The surface this binder covers is mostly helical, a greasy strip of aromatic and aliphatic side chains with charged and polar groups along its edges. It belongs to the S subunit of a bacterial type I restriction enzyme, the part that recognises the DNA sequence. The binder is a 65-residue minibinder that lays two of its helices, and the loop between them, against that strip. Every structure and every change in binding described here came from a computational model judging predicted interfaces; none of it was measured.

Target, restriction endonuclease subunit S: MRSEWTKKKLSDIADFNPRETIKKGTIAKKIPMDVLRPFYRDISYYVEECFSGGTKFRNGDTIMARITPCLENGKTAQVSILNDGEVGFGSTEYIVFRAKEGITNKDYLYYLVCSPEVRELAIKSMVGSSGRQRVQTDVVKNLEIDVPPLVDQEKIGSFLKSFDDKIALNDRINKNLAA
Starting binder: NNEKLINFYFKAKKFAIEVLFSSKFPKLDDEKLKELKEVEEELAEEFEEVSDDEIKEIIFFFLIR

Modelled complex:
Amino acid sequence: MRSEWTKKKLSDIADFNPRETIKKGTIAKKIPMDVLRPFYRDISYYVEECFSGGTKFRNGDTIMARITPCLENGKTAQVSILNDGEVGFGSTEYIVFRAKEGITNKDYLYYLVCSPEVRELAIKSMVGSSGRQRVQTDVVKNLEIDVPPLVDQEKIGSFLKSFDDKIALNDRINKNLAA
Amino acid sequence: NNEKLINFYFKAKKFAIEVLFSSKFPKLDDEKLKELKEVEEELAEEFEEVSDDEIKEIIFFFLIR
């Protein structure tokens, strides 16, 4: 079984900070760092602002805080709140992971990024002054992992997704009761 | 109590991620995933009576065998 898994660099299976365009002067959807909740897959809301810079992403992308303490506090999410085909933006302190078509399942990738192997490496890679340490993105890009066939990625991703779907359901119930 | 139920699902997710991304994890098959999902639903009904160690052992048993 594990013999069908292949060792690959994380950059071989995901695009890091993929290039996207938002026309300057356009009001676009922004996901600020303080919107991200510790260890939640889902993003609660966005604000609309005139685009003036920051990281860009699409639905399905994983966004991870690269700066202390946001990374350690579990500010890592999968984007799902944009319109179809829409490009959103956010903090310059995000690393964006996009699954490569035909190679990587996007749900699997989110959970891989959340895994101890990736998270602990990212945290250990941090450099900078106290309170302003940042992930070294190249260290994360070069991490070698065992990657299963796409069909197994889909099974793993779907299984783990079921937990987050239950969390999202119960989170919505709590919000409705409070309203 | 939805807050306690949310906490249960976070714990279960965390343990499942730790197992599934372990370098020693064997191949998943559809029957094991179905069985584990059924056990997850049973644990969710009694979440206040199940310890963290019990959740981890159940997930480990079904995924690793």
């Amino acid at each position: 079984m594990r013999s069908e898994w292949t060792k690959k660099k994380l950059s071989d299976i995901a695009d890091f900070n993929p290039r996207e365009t938002i026309k300057k002067g356009t009001i676009a959807k922004k996901i600020p760092m303080d919107v991200l909740r510790p260890f939640y897959r889902d993003i609660s809301y966005y604000v609309e602002e005139c685009f003036s810079g920051g990281t860009k992403f699409r639905n399905g992308d994983t966004i991870m805080a690269r700066i202390t303490p946001c990374l350690e506090n579990g500010k890592t999410a999968q984007v799902s709140i944009l319109n179809d085909g829409e490009v959103g933006f956010g903090s310059t302190e995000y690393i964006v992971f996009r699954a490569k078509e035909g190679i990587t399942n996007k749900d699997y990738l989110y959970y891989l990024v959340c895994s101890p192997e990736v998270r602990e490496l990212a945290i250990k890679s941090m450099v900078g002054s106290s309170g302003r340490q940042r992930v070294q993105t190249d260290v994360v890009k070069n991490l070698e992992i065992d990657v299963p066939p796409l069909v197994d990625q889909e099974k793993i991703g779907s299984f783990l997704k079921s937990f987050d779907d239950k969390i999202a359901l119960n989170d919505r119930i709590n919000k409705n009761l409070a309203a | 109590n939805n807050e306690k139920l949310i906490n249960f699902y976070f714990k279960a997710k965390k343990f499942a991620i730790e197992v599934l991304f372990s370098s020693k994890f064997p191949k998943l098959d559809d029957e094991k995933l179905k069985e584990l999902k059924e056990v997850e639903e049973e644990l969710a009904e009694e979440f206040e009576e199940v310890s963290d160690d019990e959740i981890k052992e159940i997930i480990f048993f079904f995924l690793i065998r």

In the starting model, the binder's first helix ran along the target from Asn170 and Asp171, past Lys166 and Ile167, to a pocket lined by Tyr108, Tyr111 and Leu160. Its second helix rested mainly on the target's Phe159 and Phe163. Each step below changed two or three binder residues at once and was compared with the parent, the best design up to that point.

The first step combined three mutations: Phe10 to Ala, Lys13 to His and Ser22 to Ala. On the first helix, Phe10 sat against the target's Phe39, Tyr40 and Ile167, while Lys13 paired its charge with Asp164, packed on Phe163 and hydrogen-bonded to the backbone of Phe39. Ser22, in the loop, had no steady contact. As far as binding the target goes, the trio was predicted to be strongly detrimental, and the parent stayed in place. The model found no reliable placement for the variant, so there are no new contacts to read. Losing a large aromatic and a full positive charge together probably hurt.

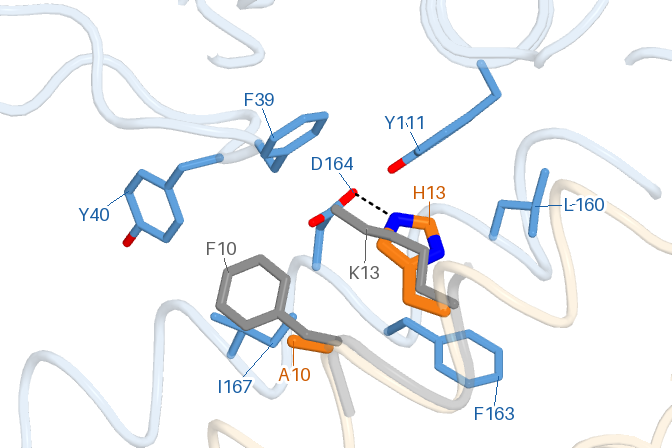
Binder mutations Phe10 to Ala and Lys13 to His near target residues Phe39, Asp164 and Ile167, with the old side chains in gray, the new ones in orange and the target's residues in blue. Throughout, dashed lines are the polar contacts of just the one model drawn; the text follows the consensus of the predictions, so the two can differ.

The second step moved to the second helix, with Leu33 to Phe, Lys37 to Phe and Glu40 to Leu. Leu33 packed on the target's Phe159, Lys37 only grazed Ser162, and Glu40 lay against Phe163. Carrying these three mutations, the binder was predicted to form a far stronger interaction with the target than the parent did, and it became the new parent. Phe33 now reached Lys155 as well as Phe159, Phe37 packed on Ser162, Phe163 and Lys166, and Leu40 kept its place on Phe163. Nearby, the binder's Glu41 gained a salt bridge with Lys166, while Asp30 lost one with Lys155. More nonpolar surface facing the target's phenylalanines is the likely reason, though the three shares can't be separated.

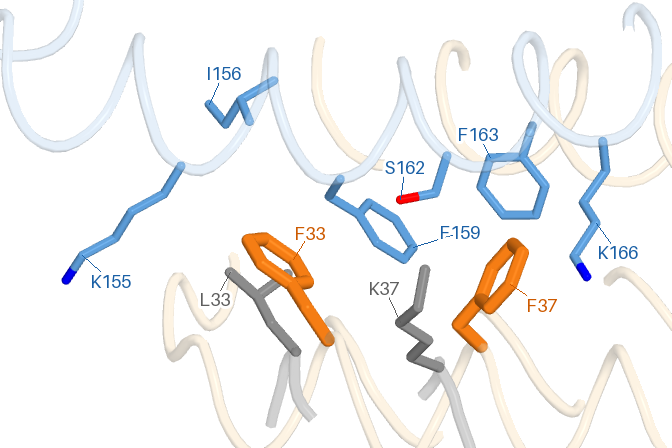
Binder mutations Leu33 to Phe and Lys37 to Phe near target residues Lys155, Phe159, Phe163 and Lys166.

The third step returned to the first helix with Lys13 to Gly and Ala16 to Pro. Lys13 still held Asp164 and the Phe39 backbone, and Ala16 packed on the target's Phe163. Introducing this pair was predicted to decrease the binder's affinity for the target greatly, so the parent was kept. Again the model settled on no dependable pose. Glycine has no side chain to replace the lysine's contacts, and proline tends to disrupt the middle of a helix; either could account for the drop.

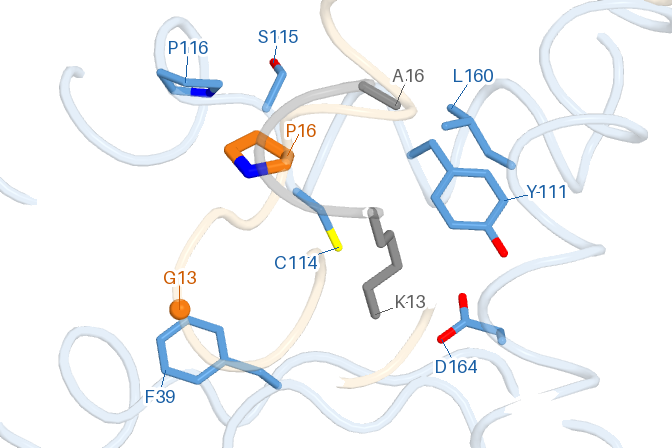
Binder mutations Lys13 to Gly and Ala16 to Pro, laid onto the earlier design's pose, near target residues Phe39, Leu160 and Asp164.

Step four paired Ile6 to Leu with Tyr9 to Glu. Ile6 packed on the target's Asn170 and Asp171, and Tyr9 on Lys166 and Ile167. Where these two mutations were made, the predicted affinity slipped a long way, and the parent stood. Leu6 shifted its contact to Ile167. Glu9 kept both of its old neighbours and added a hydrogen bond to Asn170, but the binder's Leu5 and Asp30 lost their contacts with Asn170 and Lys155. The gain of a hydrogen bond evidently did not make up for the rest, perhaps because glutamate brings less nonpolar surface than tyrosine.

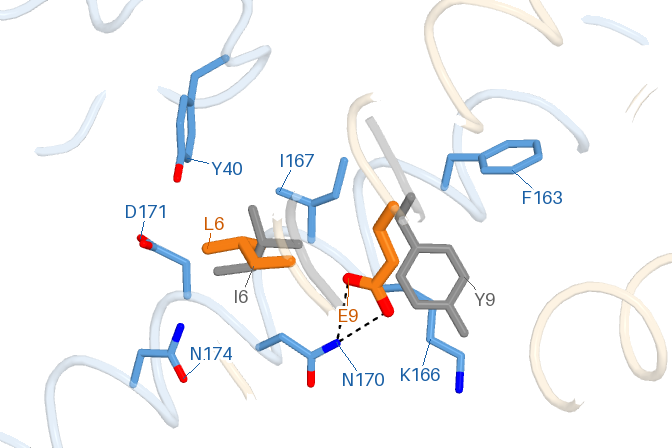
Binder mutations Ile6 to Leu and Tyr9 to Glu near target residues Lys166, Ile167, Asn170 and Asp171.

Step five tried Lys13 to Leu along with Leu63 to Ser. Lys13 had the contacts already described, and Leu63, on the third helix, only just met the target's Phe159. As far as binding the target goes, the pair was predicted to be detrimental, and the parent remained. Leu13 packed on Tyr111, Leu160 and Phe163, a good set of greasy neighbours, but Ala16 lost its hold on Phe163 and Ser63 touched nothing steadily. The likeliest cost is the lost charge pairing with Asp164, which leucine cannot offer.

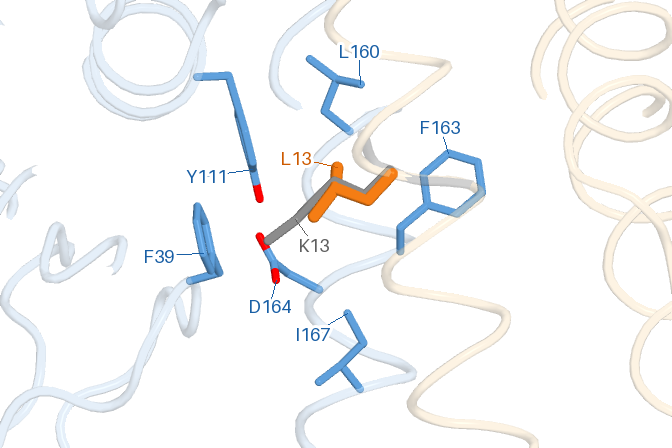
Binder mutation Lys13 to Leu near target residues Tyr111, Leu160, Phe163 and Asp164.

Step six made three mutations: Phe10 to Val, Glu18 to Asp and Leu63 to Tyr. Phe10 lay on the target's Phe39, Tyr40 and Ile167, Glu18 on Pro116, and Leu63 near Phe159. Carrying them, the binder was predicted to form a much weaker interaction with the target than the parent's, which was therefore retained. Val10 kept only Ile167, Asp18 held on to Pro116, and Tyr63 found no steady partner. Two small gains appeared elsewhere: the binder's Lys14 against Phe39, and a hydrogen bond from Lys24's backbone to Arg2. Valine is probably too small to cover what phenylalanine did.

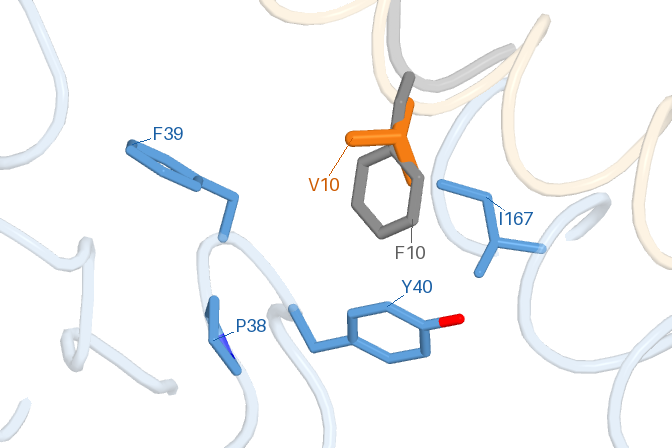
Binder mutation Phe10 to Val near target residues Phe39, Tyr40 and Ile167.

Step seven exchanged sizes in both helices, with Leu20 to Phe and Phe33 to Leu. Leu20 packed on the target's Phe159 and Leu160, and Phe33 on Lys155 and Phe159. Introducing the two was predicted to decrease the binder's affinity for the target, and the parent carried on. Phe20 touched Ile156 in place of its former neighbours, and Leu33 kept only Phe159, although Asp30 regained its salt bridge with Lys155. The larger ring at position 20 may simply not have suited the space leucine filled.

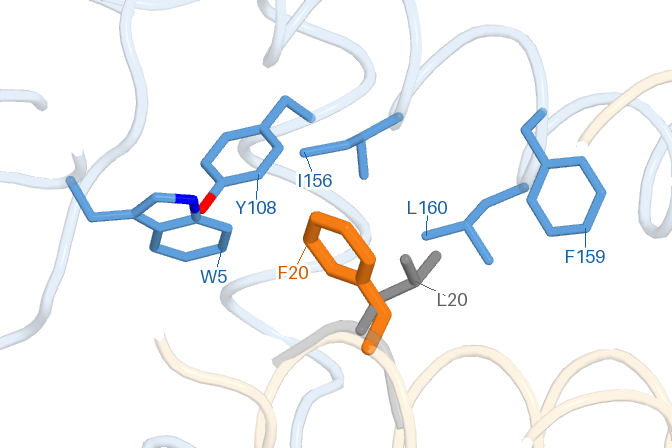
Binder mutation Leu20 to Phe near target residues Ile156, Phe159 and Leu160.

Step eight combined Ile6 to His, Glu18 to Asp and Phe25 to Met. Ile6 rested on the target's Asn170 and Asp171, Glu18 on Pro116, and Phe25, in the loop, on Arg2. Where these mutations were made, the predicted affinity slipped, and the parent was unchanged. His6 actually gained contacts, with hydrogen bonds to Tyr40 and Asp171 and packing on Ile167. Asp18 drew back from Pro116, and Met25 stayed on Arg2. The contacts don't clearly explain the loss.

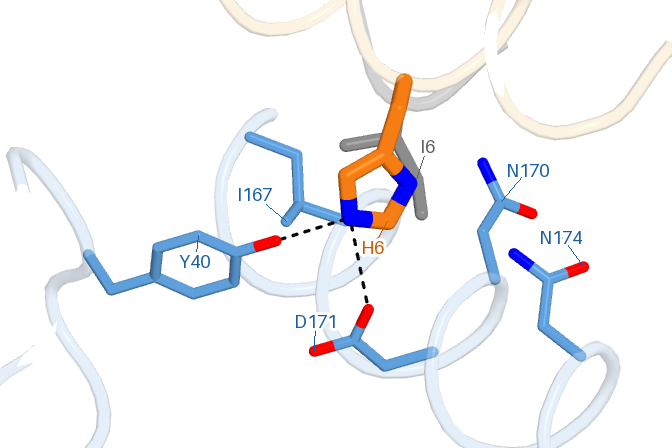
Binder mutation Ile6 to His near target residues Tyr40, Ile167, Asn170 and Asp171.

Step nine changed Phe33 to Glu and Leu36 to Tyr. Phe33 packed on the target's Lys155 and Phe159, and Leu36 shared Phe159. As far as binding the target goes, the pair was predicted to be strongly detrimental, leaving the parent in place. Glu33 hardly met Lys155 despite the opposite charges, while Tyr36 stayed on Phe159. The binder's Leu28, Asp30 and Phe37 each lost a contact too. A charged side chain is a poor substitute for an aromatic one beside Phe159, which probably explains part of the drop.

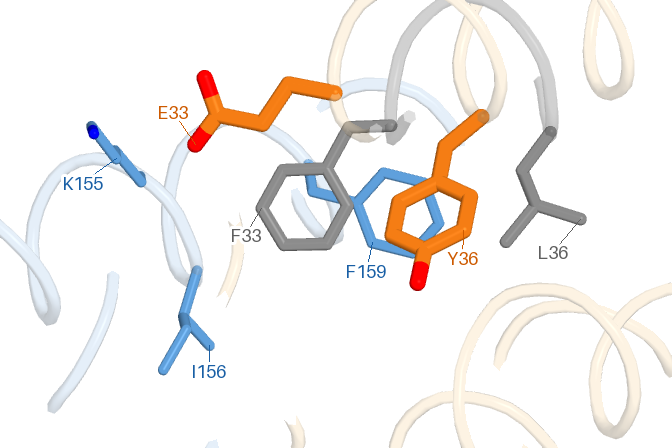
Binder mutations Phe33 to Glu and Leu36 to Tyr near target residues Lys155, Ile156 and Phe159.

Step ten brought Lys13 to Trp and Glu41 to Ser. Lys13 bridged to the target's Asp164, and Glu41 to Lys166. Carrying both, the binder was predicted to form a weaker interaction with the target than the parent, which held its position. Trp13 packed on Phe39, Tyr111, Cys114 and Phe163 and hydrogen-bonded to Asp164, yet Ser41 scarcely reached Lys166. Two salt bridges had gone, and the tryptophan's wide packing apparently did not repay them.

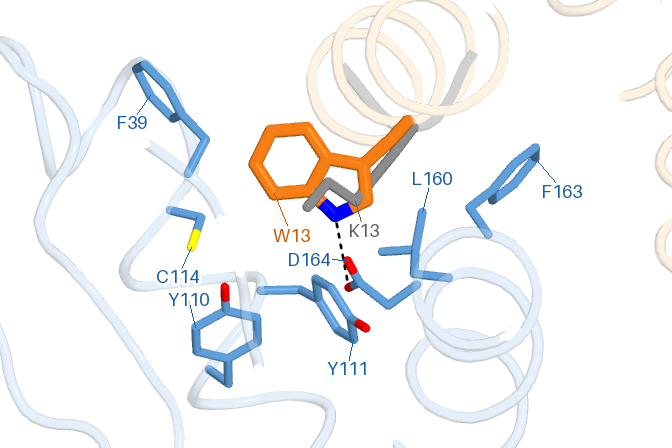
Binder mutation Lys13 to Trp near target residues Phe39, Tyr111, Phe163 and Asp164.

Step eleven tested Leu5 to Thr with Phe33 to Leu. Leu5 packed on the target's Asn170, and Phe33 on Lys155 and Phe159. Introducing the two left the binder's predicted affinity for the target about the same, and the parent was not replaced. Thr5 still packed on Asn170, and Leu33 kept Phe159 but not Lys155. Both replacements preserved the main contact at their position, which fits the small effect.

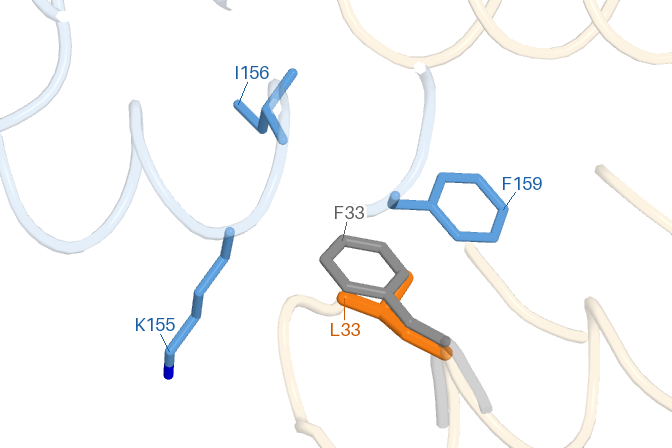
Binder mutation Phe33 to Leu near target residues Lys155, Ile156 and Phe159.

Step twelve went to the start of the first helix and the loop, with Asn2 to Ala and Pro26 to Lys. Asn2 packed on the target's Asn170 and Ile173 and hydrogen-bonded to Asn174; Pro26 packed on Trp5. Where these mutations were made, the predicted affinity climbed, and this design became the new parent. Ala2 kept its packing but gave up the hydrogen bond. Lys26 moved to Met1, Phe25 took over Trp5, and the backbones of Ser22 and Phe25 both hydrogen-bonded to Arg2. The firmer loop contacts may be behind the gain, though neither mutation was tried alone.

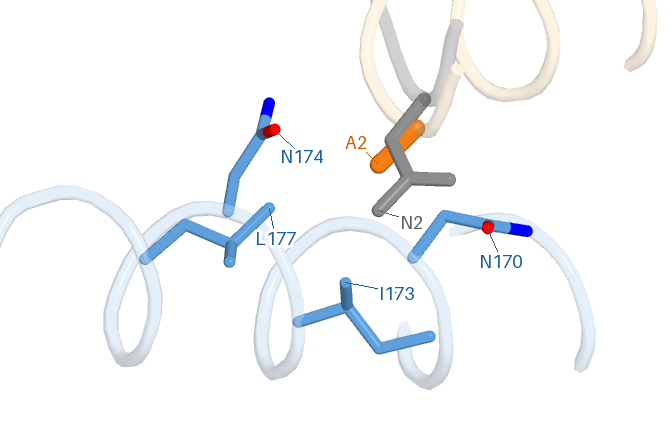
Binder mutation Asn2 to Ala near target residues Asn170, Ile173 and Asn174.

Step thirteen made Tyr9 to Phe and Phe33 to Trp. Tyr9 packed on the target's Lys166 and Ile167, and Phe33 now covered Lys155, Ile156 and Phe159. As far as binding the target goes, the pair was predicted to be detrimental, and the parent stayed. Phe9 kept both contacts, while Trp33 lost Lys155 and the binder's Lys26 lost Met1. Tryptophan's extra bulk may have fitted less well, but the evidence is thin.

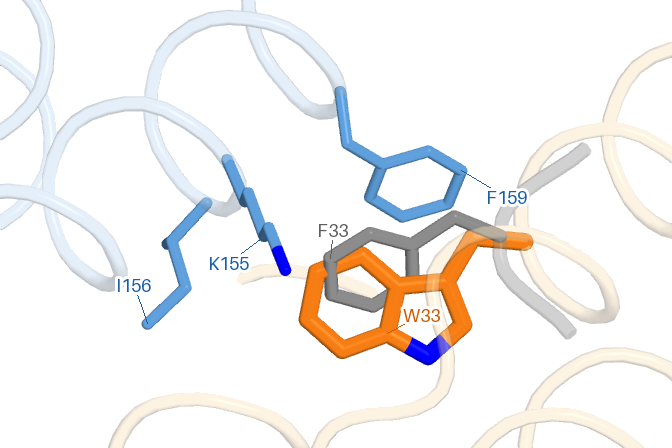
Binder mutation Phe33 to Trp near target residues Lys155, Ile156 and Phe159.

Step fourteen took Glu3 to Asp, Ser23 to Gln and Phe33 to Asp. Glu3 and Ser23 sat at the fringe, near the target's Asn174 and Arg2, while Phe33 kept its three contacts. Carrying these mutations, the binder was predicted to form a far weaker interaction with the target than the parent, which remained. Asp3 and Gln23 gained hydrogen bonds to Asn174 and Asp146, but Asp33 held only Phe159, and Leu28, Asp30 and Lys26 lost contacts. A short, charged side chain in a largely nonpolar spot is the likeliest culprit.

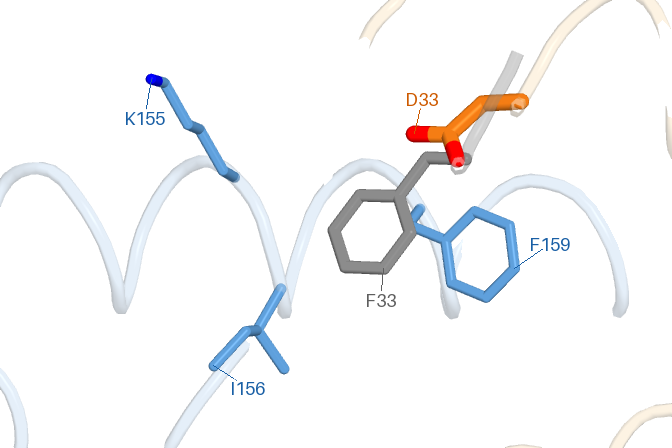
Binder mutation Phe33 to Asp near target residues Lys155, Ile156 and Phe159.

The fifteenth step joined Ile6 to His, Leu28 to Gly and Leu40 to Met. Ile6 packed on the target's Asn170 and Asp171, Leu28 on Asp152, Lys155 and Ile156, and Leu40 on Phe163. Introducing the three was predicted to decrease the binder's affinity for the target greatly, so the parent was kept. His6 hydrogen-bonded to Tyr40 and Met40 stayed on Phe163, but Gly28 barely met Arg2, and the binder's Ala2 and Phe10 lost contacts. Removing leucine's whole side chain at position 28 probably mattered.

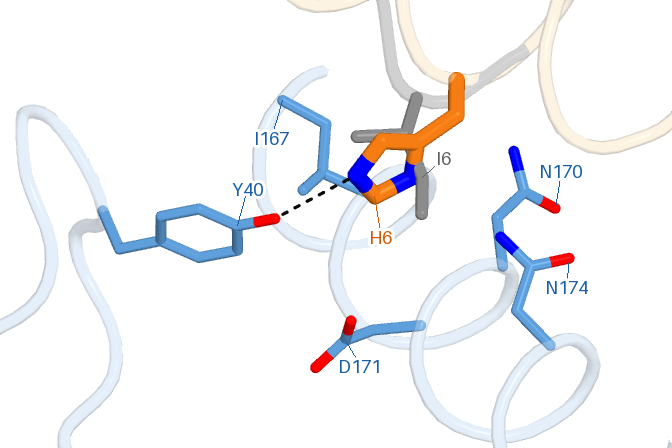
Binder mutation Ile6 to His near target residues Tyr40, Ile167, Asn170 and Asp171.

That was the last step, so the design from step twelve finished as the overall best, predicted to bind far better than the start. It carries Asn2 to Ala, Pro26 to Lys, Leu33 to Phe, Lys37 to Phe and Glu40 to Leu.

Final binder: NAEKLINFYFKAKKFAIEVLFSSKFKKLDDEKFKELFEVLEELAEEFEEVSDDEIKEIIFFFLIR

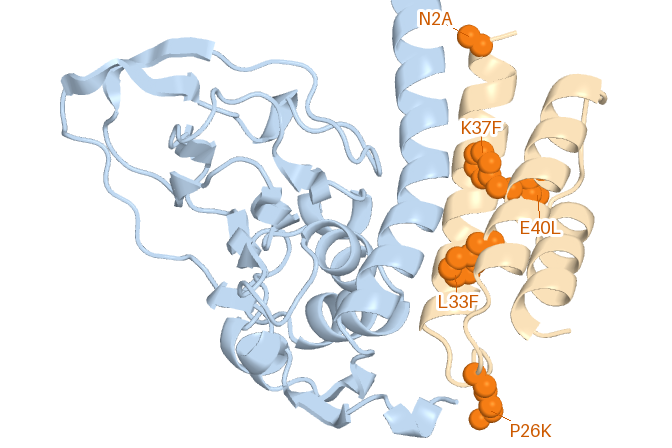
The whole final complex, with the target in pale blue, the binder in pale orange and the side chains that differ from the start shown as orange spheres.

What the predictions favor for this target is a greasy second helix, framed by a few well-placed charges. Binder positions 33, 37 and 40 face the target's Phe159 and Phe163 and seem to want nonpolar side chains. At 33, phenylalanine or leucine looks serviceable, tryptophan came with a loss, and the acids came with large ones. On the first helix, position 13 favors lysine, which answers Asp164: histidine, glycine, leucine and tryptophan all arrived in weaker designs. Position 10 favors a large aromatic against Phe39, Tyr40 and Ile167, since alanine and valine both came with big drops. Isoleucine at 6, tyrosine at 9 and leucine at 20 are also best left alone, on the present evidence. In the loop, leucine at 28 appears worth keeping, and lysine at 26 is compatible with good contacts to the target's first residues. The things to avoid are acids facing Phe159, shrinking the large side chains, and giving up the charge pairing at Asp164 for more packing. Because every step changed several residues together, these remain leanings, not proofs, and whether the final design binds at all is still unknown.